# Mutating a minibinder against a mussel B box protein

The surface covered by this binder ran along a helical stretch of the target, where greasy side chains mingled with glutamates, and onto neighbouring loops. The target was a B box-type domain-containing protein from Mytilus galloprovincialis, and the 75-residue minibinder met it mainly with its second and third helices.

Target sequence: MATDQSVLLCDVCQKRHLNKSAEEYCPQCEEALCRECRDHHKLSKWLKSHQTITVDKYNKLPSFIKQISQNYHLEEELLEKVSTLEKTNCREIEEIITKLEDEKEKVDGIQKEVESVKLFASVCKSSWEQRHSKKVFQPMKSTSNKYMTTGA

Starting binder: MSKEMKRLAKQIKEAVENGDKEALKKKLIEFYKLKREKSQAIANSKMSASKKRKKLEKLFAEFNKVRSYVIFNVQ

Co-folded model of the target and the binder:
């Protein structure tokens, strides 16, 4: 955001495509505010503790101080990059979980076929050992944890 | 706030109180460079995206506190 020393427009109103002159500047929000938006700012639970400075005093500050106050867009860009990475990682993790669930269904199907074959053979009414070996293997929790860091 | 950030914030406060604009300019340049470096380190780290966002928001709030102090107190 570039600020003209002679005229500041209200940043809140500009988001609504309105060009109102700013009367005050809030350093914590990095926003120039018209009278109406400043009054609304004072009534907000989260913003009423913010102090403002008049635009006249702000415009008289040395330029190197105003340059540090113009860093807001970089911060927003970094926060957007982090949000995008979070969405991508979640989608990739969901895809991995789906593949693991599909493989589990295939394994369960094969185990049901093995049990049917054993019943057909008539040699074993029901094999206690085969049922116990099926119940012993359930590693899905630990496998899911291993994939949470690969998307970054 | 990191040890580097606390030291620099203290030096900025001292420069404002002493009216030393040359020291203030130098320290603000270091302050901006530090903010950028730490922001990039957090963004590139191996933590979850949700945790990165929280750390970035906290970092930006701390730097804005120092920036606000300078704006309100510089002569």
């Amino acid at each position: 955001m570039a600020t003209d020393q002679s005229v500041l427009l209200c940043d809140v109103c500009q988001k609504r495509h309105l060009n109102k002159s700013a009367e005050e500047y809030c350093p914590q929000c990095e926003e120039a505010l018209c009278r109406e938006c400043r009054d609304h700012h004072k009534l907000s639970k989260w913003l009423k503790s913010h102090q403002t400075i008049t635009v006249d005093k702000y415009n008289k500050l040395p330029s190197f101080i105003k340059q540090i106050s113009q860093n807001y867009h970089l911060e927003e860009e970094l926060l957007e990059k982090v949000s995008t990475l979070e969405k991508t990682n979640c989608r990739e993790i969901e895809e991995i979980i789906t593949k693991l669930e599909d493989e589990k269904e295939k394994v369960d199907g094969i185990q049901k076929e093995v049990e049917s074959v054993k019943l057909f053979a008539s040699v074993c009414k029901s094999s206690w050992e085969q049922r116990h070996s099926k119940k012993v293997f359930q590693p899905m929790k630990s496998t899911s944890n291993k994939y949470m860091t690969t998307g970054a | 706030m990191s040890k580097e950030m606390k030291r620099l914030a203290k030096q900025i406060k001292e420069a404002v109180e002493n009216g030393d604009k040359e020291a203030l300019k130098k320290k603000l340049i270091e302050f901006y460079k530090l903010k950028r470096e730490k922001s990039q380190a957090i963004a590139n780290s191996k933590m979850s995206a949700s945790k990165k966002r929280k750390k970035l928001e906290k970092l930006f709030a701390e730097f804005n506190k120092v920036r606000s102090y300078v704006i309100f107190n510089v002569q």

Every structure and binding effect here came from computational prediction, so each is a plausible guess rather than a measurement. All mutations were in the binder, and each variant was compared with its parent sequence, the best design up to that point.

## 1. Positions 72 and 74

With phenylalanine 72 to histidine and valine 74 to isoleucine, the binder was predicted to hold the target about as before. His72 gained a hydrogen bond to the backbone of target Gln51 but lost Thr52 and Ile53. Near the binder's tip, Ile74 added target Pro62, while Val70 lost target Ile65. Gains and losses may have cancelled.

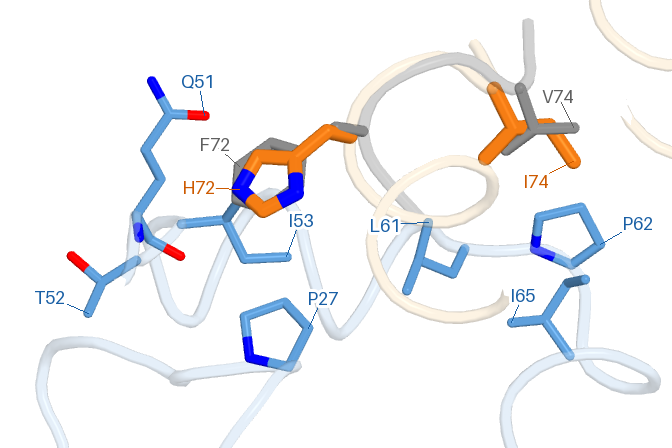
Phenylalanine 72 to histidine and valine 74 to isoleucine near target Pro27, Gln51 and Ile65, with old side chains gray, new ones orange and target residues blue. In every panel, a dashed line is a polar contact in that particular model; a bond that most other predictions lack is treated as absent in the text.

## 2. Position 56

Leucine 56 to isoleucine, set against the parent sequence, came out about level in predicted binding. On the third helix, leucine had rested against target Leu79, which isoleucine only grazed. Close packing there seemed dispensable.

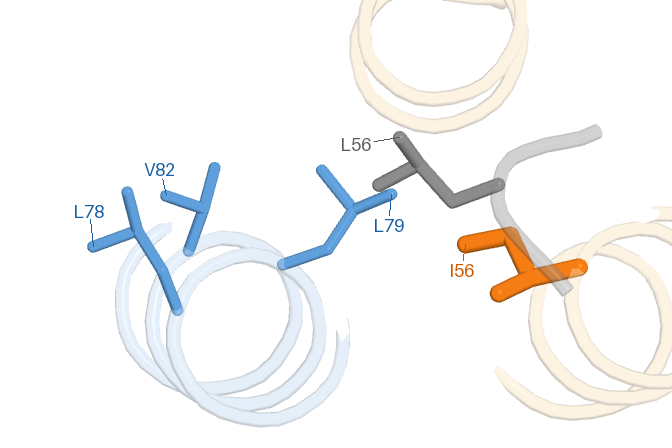
Leucine 56 to isoleucine beside target Leu78, Leu79 and Val82.

## 3. Positions 35 and 72

The computed verdict on lysine 35 to arginine with phenylalanine 72 to histidine was inconsequential. Arg35, on the second helix, kept the positive charge and the salt bridge to target Glu75. His72 gave up target Thr52 and formed hydrogen bonds with Gln51 and Lys57, to no evident advantage.

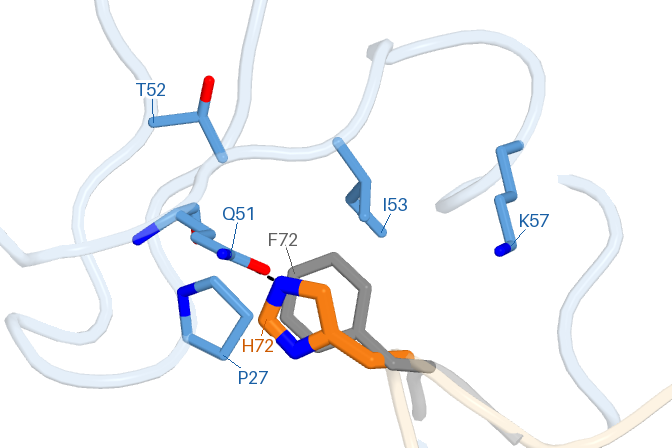
Phenylalanine 72 to histidine among target Pro27, Gln51, Ile53 and Lys57.

## 4. Positions 21 and 25

Given lysine 21 to phenylalanine and lysine 25 to valine, the target was predicted to find the binder a far looser partner. Lys25 had lain against target Phe64, which Lys21 merely brushed. The variant could not be placed reliably, leaving no new contacts to explain the drop or apportion blame.

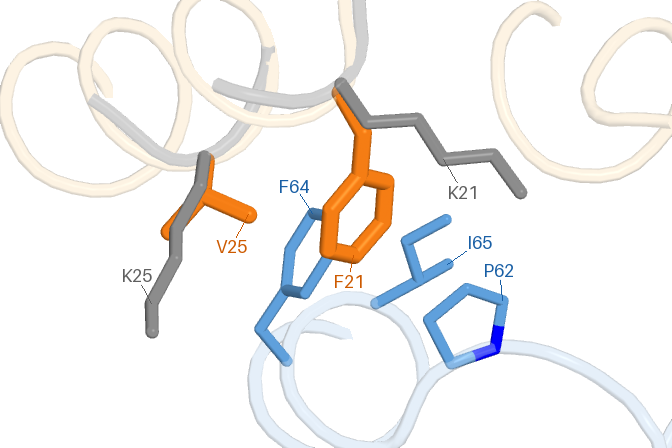
Lysine 21 to phenylalanine and lysine 25 to valine, overlaid on the earlier pose near target Pro62, Phe64 and Ile65.

## 5. Positions 64 and 72

Once asparagine 64 to lysine and phenylalanine 72 to isoleucine were introduced, the modelled binder held on more tightly. Asn64 had hardly reached target Gln28 and Glu30, whereas the longer, positive lysine packed against both and formed a salt bridge with Glu30. Ile72 kept target Pro27 and Gln51, lost Thr52 and Ile53, and made a backbone hydrogen bond to Lys57. The charge pair was a plausible cause, though neither mutation was tested alone. Both passed into the parent sequence.

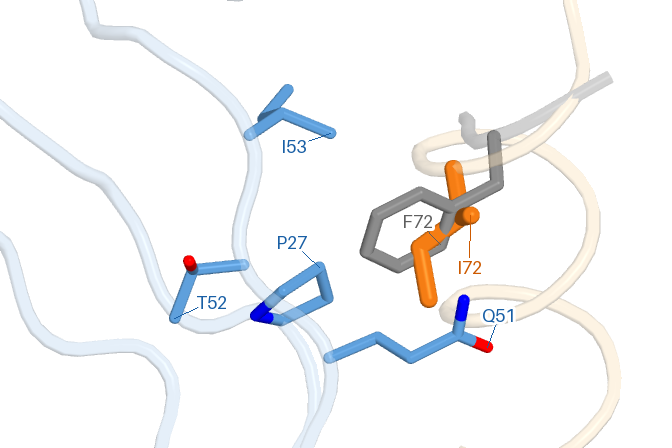
Phenylalanine 72 to isoleucine beside target Pro27, Gln51, Thr52 and Ile53.

## 6. Position 29

Isoleucine 29 to tyrosine roughly matched its parent sequence in predicted binding. Neither side chain made lasting contact with the target from this spot on the second helix.

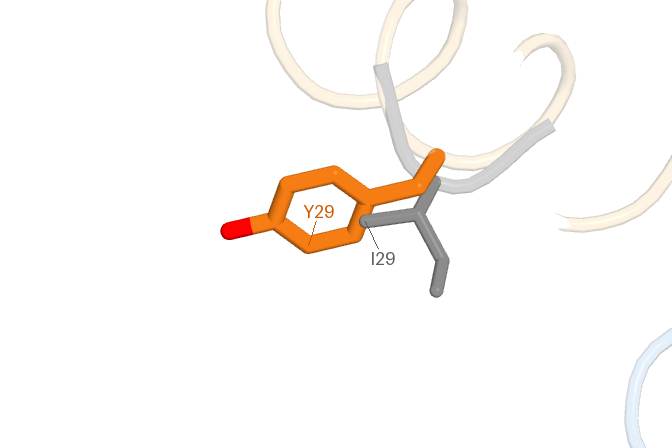
Isoleucine 29 to tyrosine, with no target residue near enough to draw.

## 7. Positions 29 and 32

Isoleucine 29 to tyrosine with tyrosine 32 to phenylalanine was judged neutral for predicted binding. Tyr29 only skimmed target Phe64 and Gln67. Phe32 packed against target Ile68 and Asn71 just as tyrosine had, suggesting that the ring sufficed in this parent sequence.

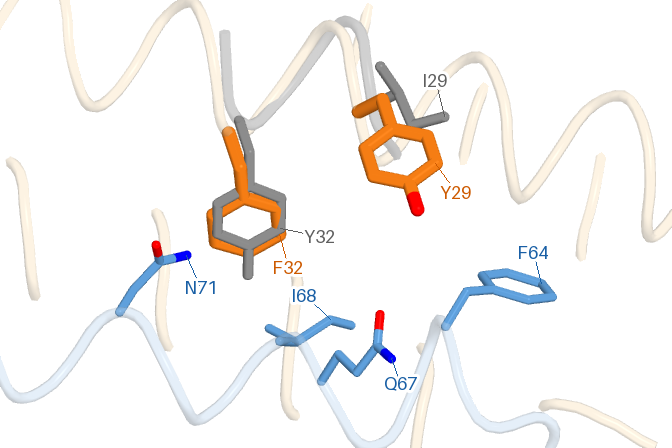
Isoleucine 29 to tyrosine and tyrosine 32 to phenylalanine near target Phe64, Gln67, Ile68 and Asn71.

## 8. Position 25

Engineering in lysine 25 to glutamine left the target with an essentially unchanged partner, by prediction. Glutamine still lay against target Phe64, so that contact apparently needed no charge.

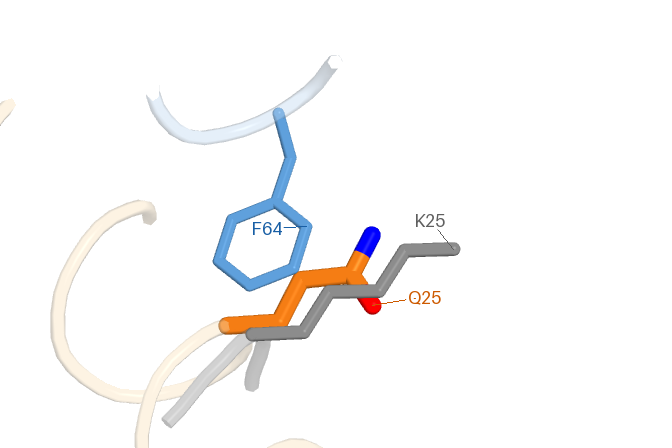
Lysine 25 to glutamine beside target Phe64.

## 9. Position 40

With glutamine 40 to tyrosine in place, the binder was expected to bind much as before. Neither residue engaged the target consistently from this second-helix position, so the ring offered no dependable packing.

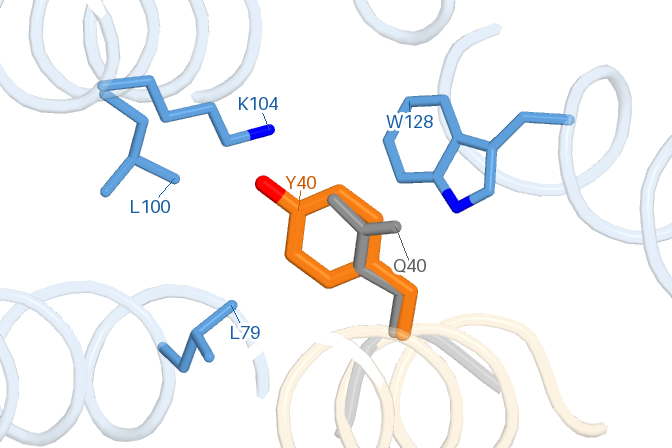
Glutamine 40 to tyrosine near target Leu79, Leu100, Lys104 and Trp128, with the old binder overlaid on the new pose.

## 10. Position 28

Leucine 28 to valine and the parent sequence were predicted to bind about equally. The smaller hydrophobe kept target Phe64 and also touched Ile68, so the second helix still covered this greasy patch.

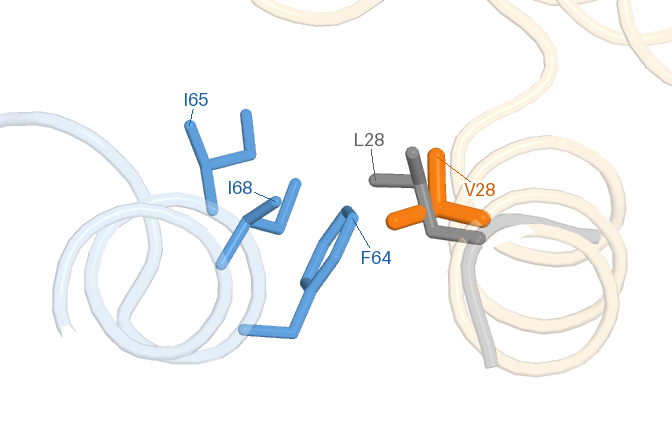
Leucine 28 to valine facing target Phe64, Ile65 and Ile68.

## 11. Position 72

For isoleucine 72 to leucine, the computed verdict was no real change. Leucine retained target Pro27 and Gln51 and added Thr52, while the backbone hydrogen bond to Lys57 disappeared. These loops seemed to accept either shape.

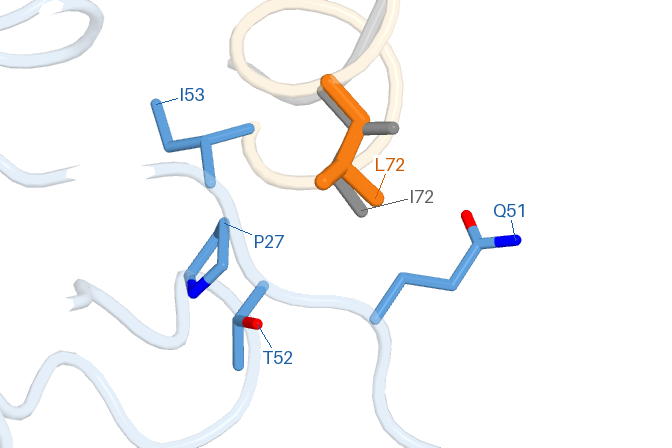
Isoleucine 72 to leucine beside target Pro27, Gln51, Thr52 and Ile53.

## 12. Position 67

Offered arginine 67 to leucine, the target was predicted to find a far tighter partner. From the third helix, arginine had hydrogen-bonded to target Tyr25, formed a salt bridge with Glu30 and touched Ile68. Leucine traded these for packing against target Ser69 and Tyr72. Meanwhile, binder Tyr32 gained a hydrogen bond to target Glu75 and binder Lys35 reached Tyr72, although a few contacts around target Leu79 and Glu86 lapsed.

Burying a charge is costly, and a compact hydrophobe may have let both helices settle more snugly around target Tyr72. Leu67 joined the parent sequence.

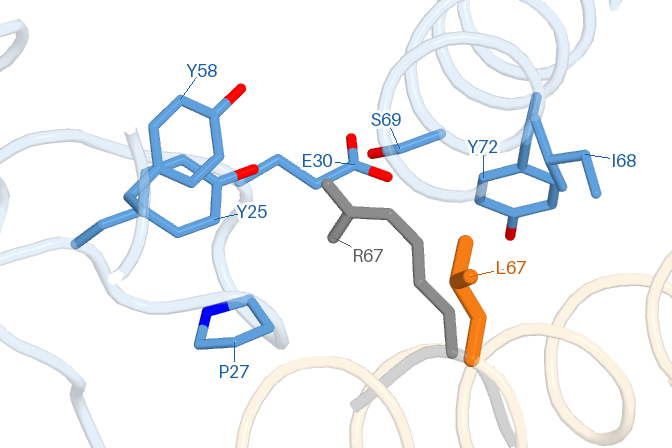
Arginine 67 to leucine among target Tyr25, Glu30, Ile68, Ser69 and Tyr72.

## 13. Position 56

After leucine 56 to phenylalanine, modelled binding stayed about the same. The ring lay against target Leu79 as leucine had, again suggesting a position tolerant of different hydrophobes.

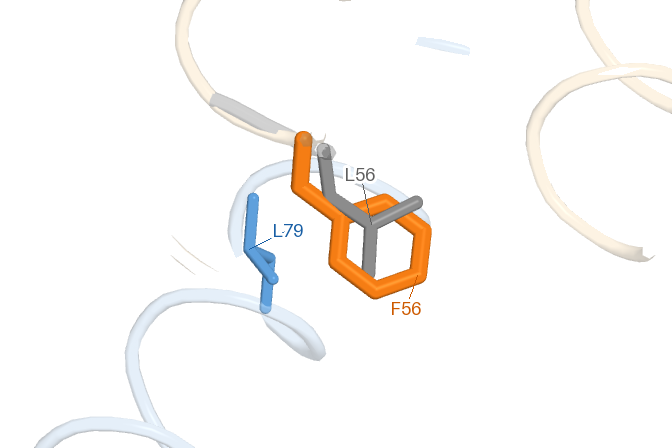
Leucine 56 to phenylalanine beside target Leu79.

## 14. Positions 32 and 35

Tyrosine 32 to phenylalanine with lysine 35 to methionine was predicted to bind more weakly than the parent sequence. Both residues still touched the target, but the hydroxyl's hydrogen bond and the lysine's salt bridge to target Glu75 were gone. That carboxylate probably wanted polar partners. Phe32 had been tolerated before the hydrogen bond existed, and the two losses could not be separated here.

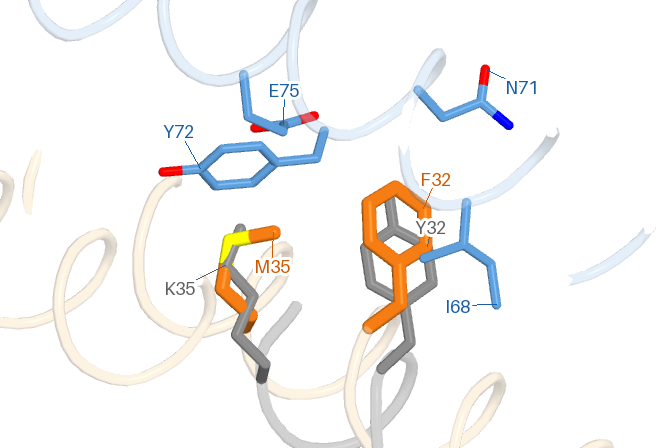
Tyrosine 32 to phenylalanine and lysine 35 to methionine near target Ile68, Asn71, Tyr72 and Glu75.

## 15. Positions 28 and 67

The computed verdict on leucine 28 to isoleucine with leucine 67 to lysine was strongly detrimental. Ile28 kept target Phe64 and Ile68. Lys67 formed a salt bridge with target Glu30, as arginine once had, and left Tyr72. The binder shifted, with Tyr32 losing target Glu75 and Lys35 losing target Tyr72. This reversal pointed toward the charge at 67, though Ile28 may have contributed.

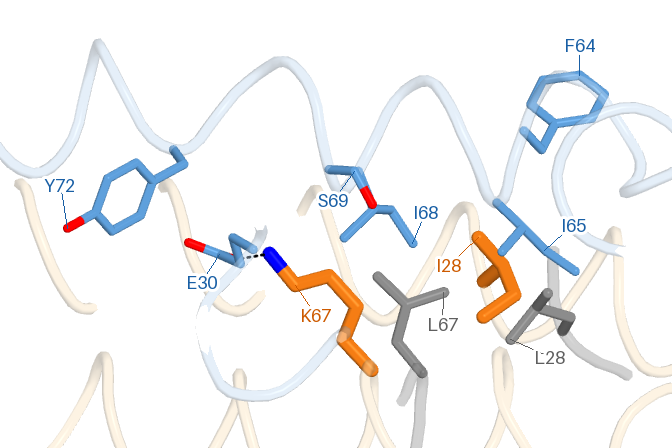
Leucine 28 to isoleucine and leucine 67 to lysine near target Glu30, Phe64, Ile68 and Tyr72.

## 16. Positions 25 and 28

Built with lysine 25 to glutamine and leucine 28 to phenylalanine, the binder was predicted to be a looser partner. Both positions kept their contacts around target Phe64, but binder Tyr32 lost target Asn71 and binder Lys35 lost target Tyr72. The bulky ring may have nudged the second helix, since Gln25 alone had been neutral, albeit in an earlier parent sequence.

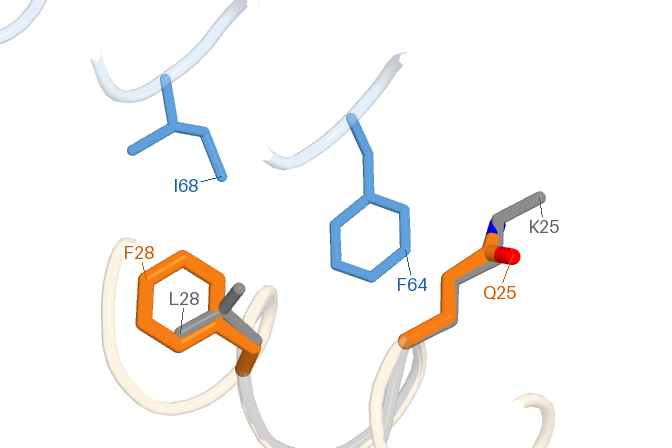
Lysine 25 to glutamine and leucine 28 to phenylalanine beside target Phe64 and Ile68, with the old binder overlaid on the new pose.

## 17. Positions 28 and 68

With leucine 28 to valine and serine 68 to tyrosine, the modelled binder held on far more loosely. Val28 kept target Phe64 but lost Ile68. Where serine had scarcely met target Pro27 and Gln28, tyrosine pressed against both and hydrogen-bonded to the Gln28 backbone. However, binder Tyr32, Lys64 and Val74 lost target Asn71, Glu30 and Ile65, respectively. Crowding by the ring was plausible but unproven, because valine had been tolerated only before Leu67 arrived.

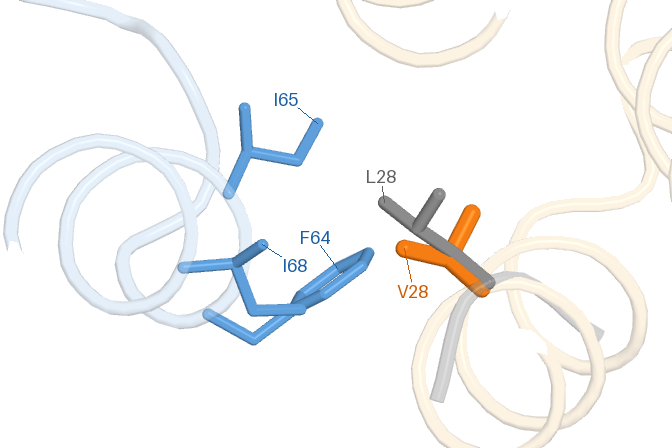
Leucine 28 to valine near target Phe64, Ile65 and Ile68.

## What the target favored

The best design was variant 12, carrying Lys64, Leu67 and Ile72. It had a confidently modelled interface and was predicted to bind far better than the start.

Final binder: MSKEMKRLAKQIKEAVENGDKEALKKKLIEFYKLKREKSQAIANSKMSASKKRKKLEKLFAEFKKVLSYVIINVQ

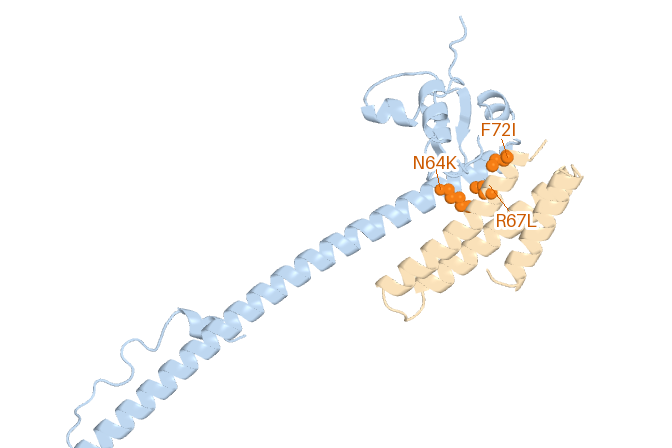
The final complex, with the target pale blue, the binder pale orange and side chains differing from the start as orange spheres.

The predictions favored a hydrophobic centre, with binder Leu67, Phe60 and Phe63 around target Tyr72, and binder Leu24 and Leu28 against target Phe64. At the binder's tip, Val70, Ile71, Ile72 and Val74 covered target Ile65 and the loops around Pro27.

Around that centre, they favored polar partners for the target's glutamates: a hydroxyl at binder position 32 and a positive charge at 35 for Glu75, and lysine at 64, which finally lay against Glu30 and formed a salt bridge with Glu76. Positions 56 and 72 tolerated several side chains, while tyrosine at 29 or 40 added nothing.

The clearest thing to avoid was a positive charge at 67, even one that made a salt bridge. Paired mutations also argued, less directly, against large rings at 28 or 68, replacing both lysines at 21 and 25 with hydrophobes, and stripping target Glu75 of its polar partners.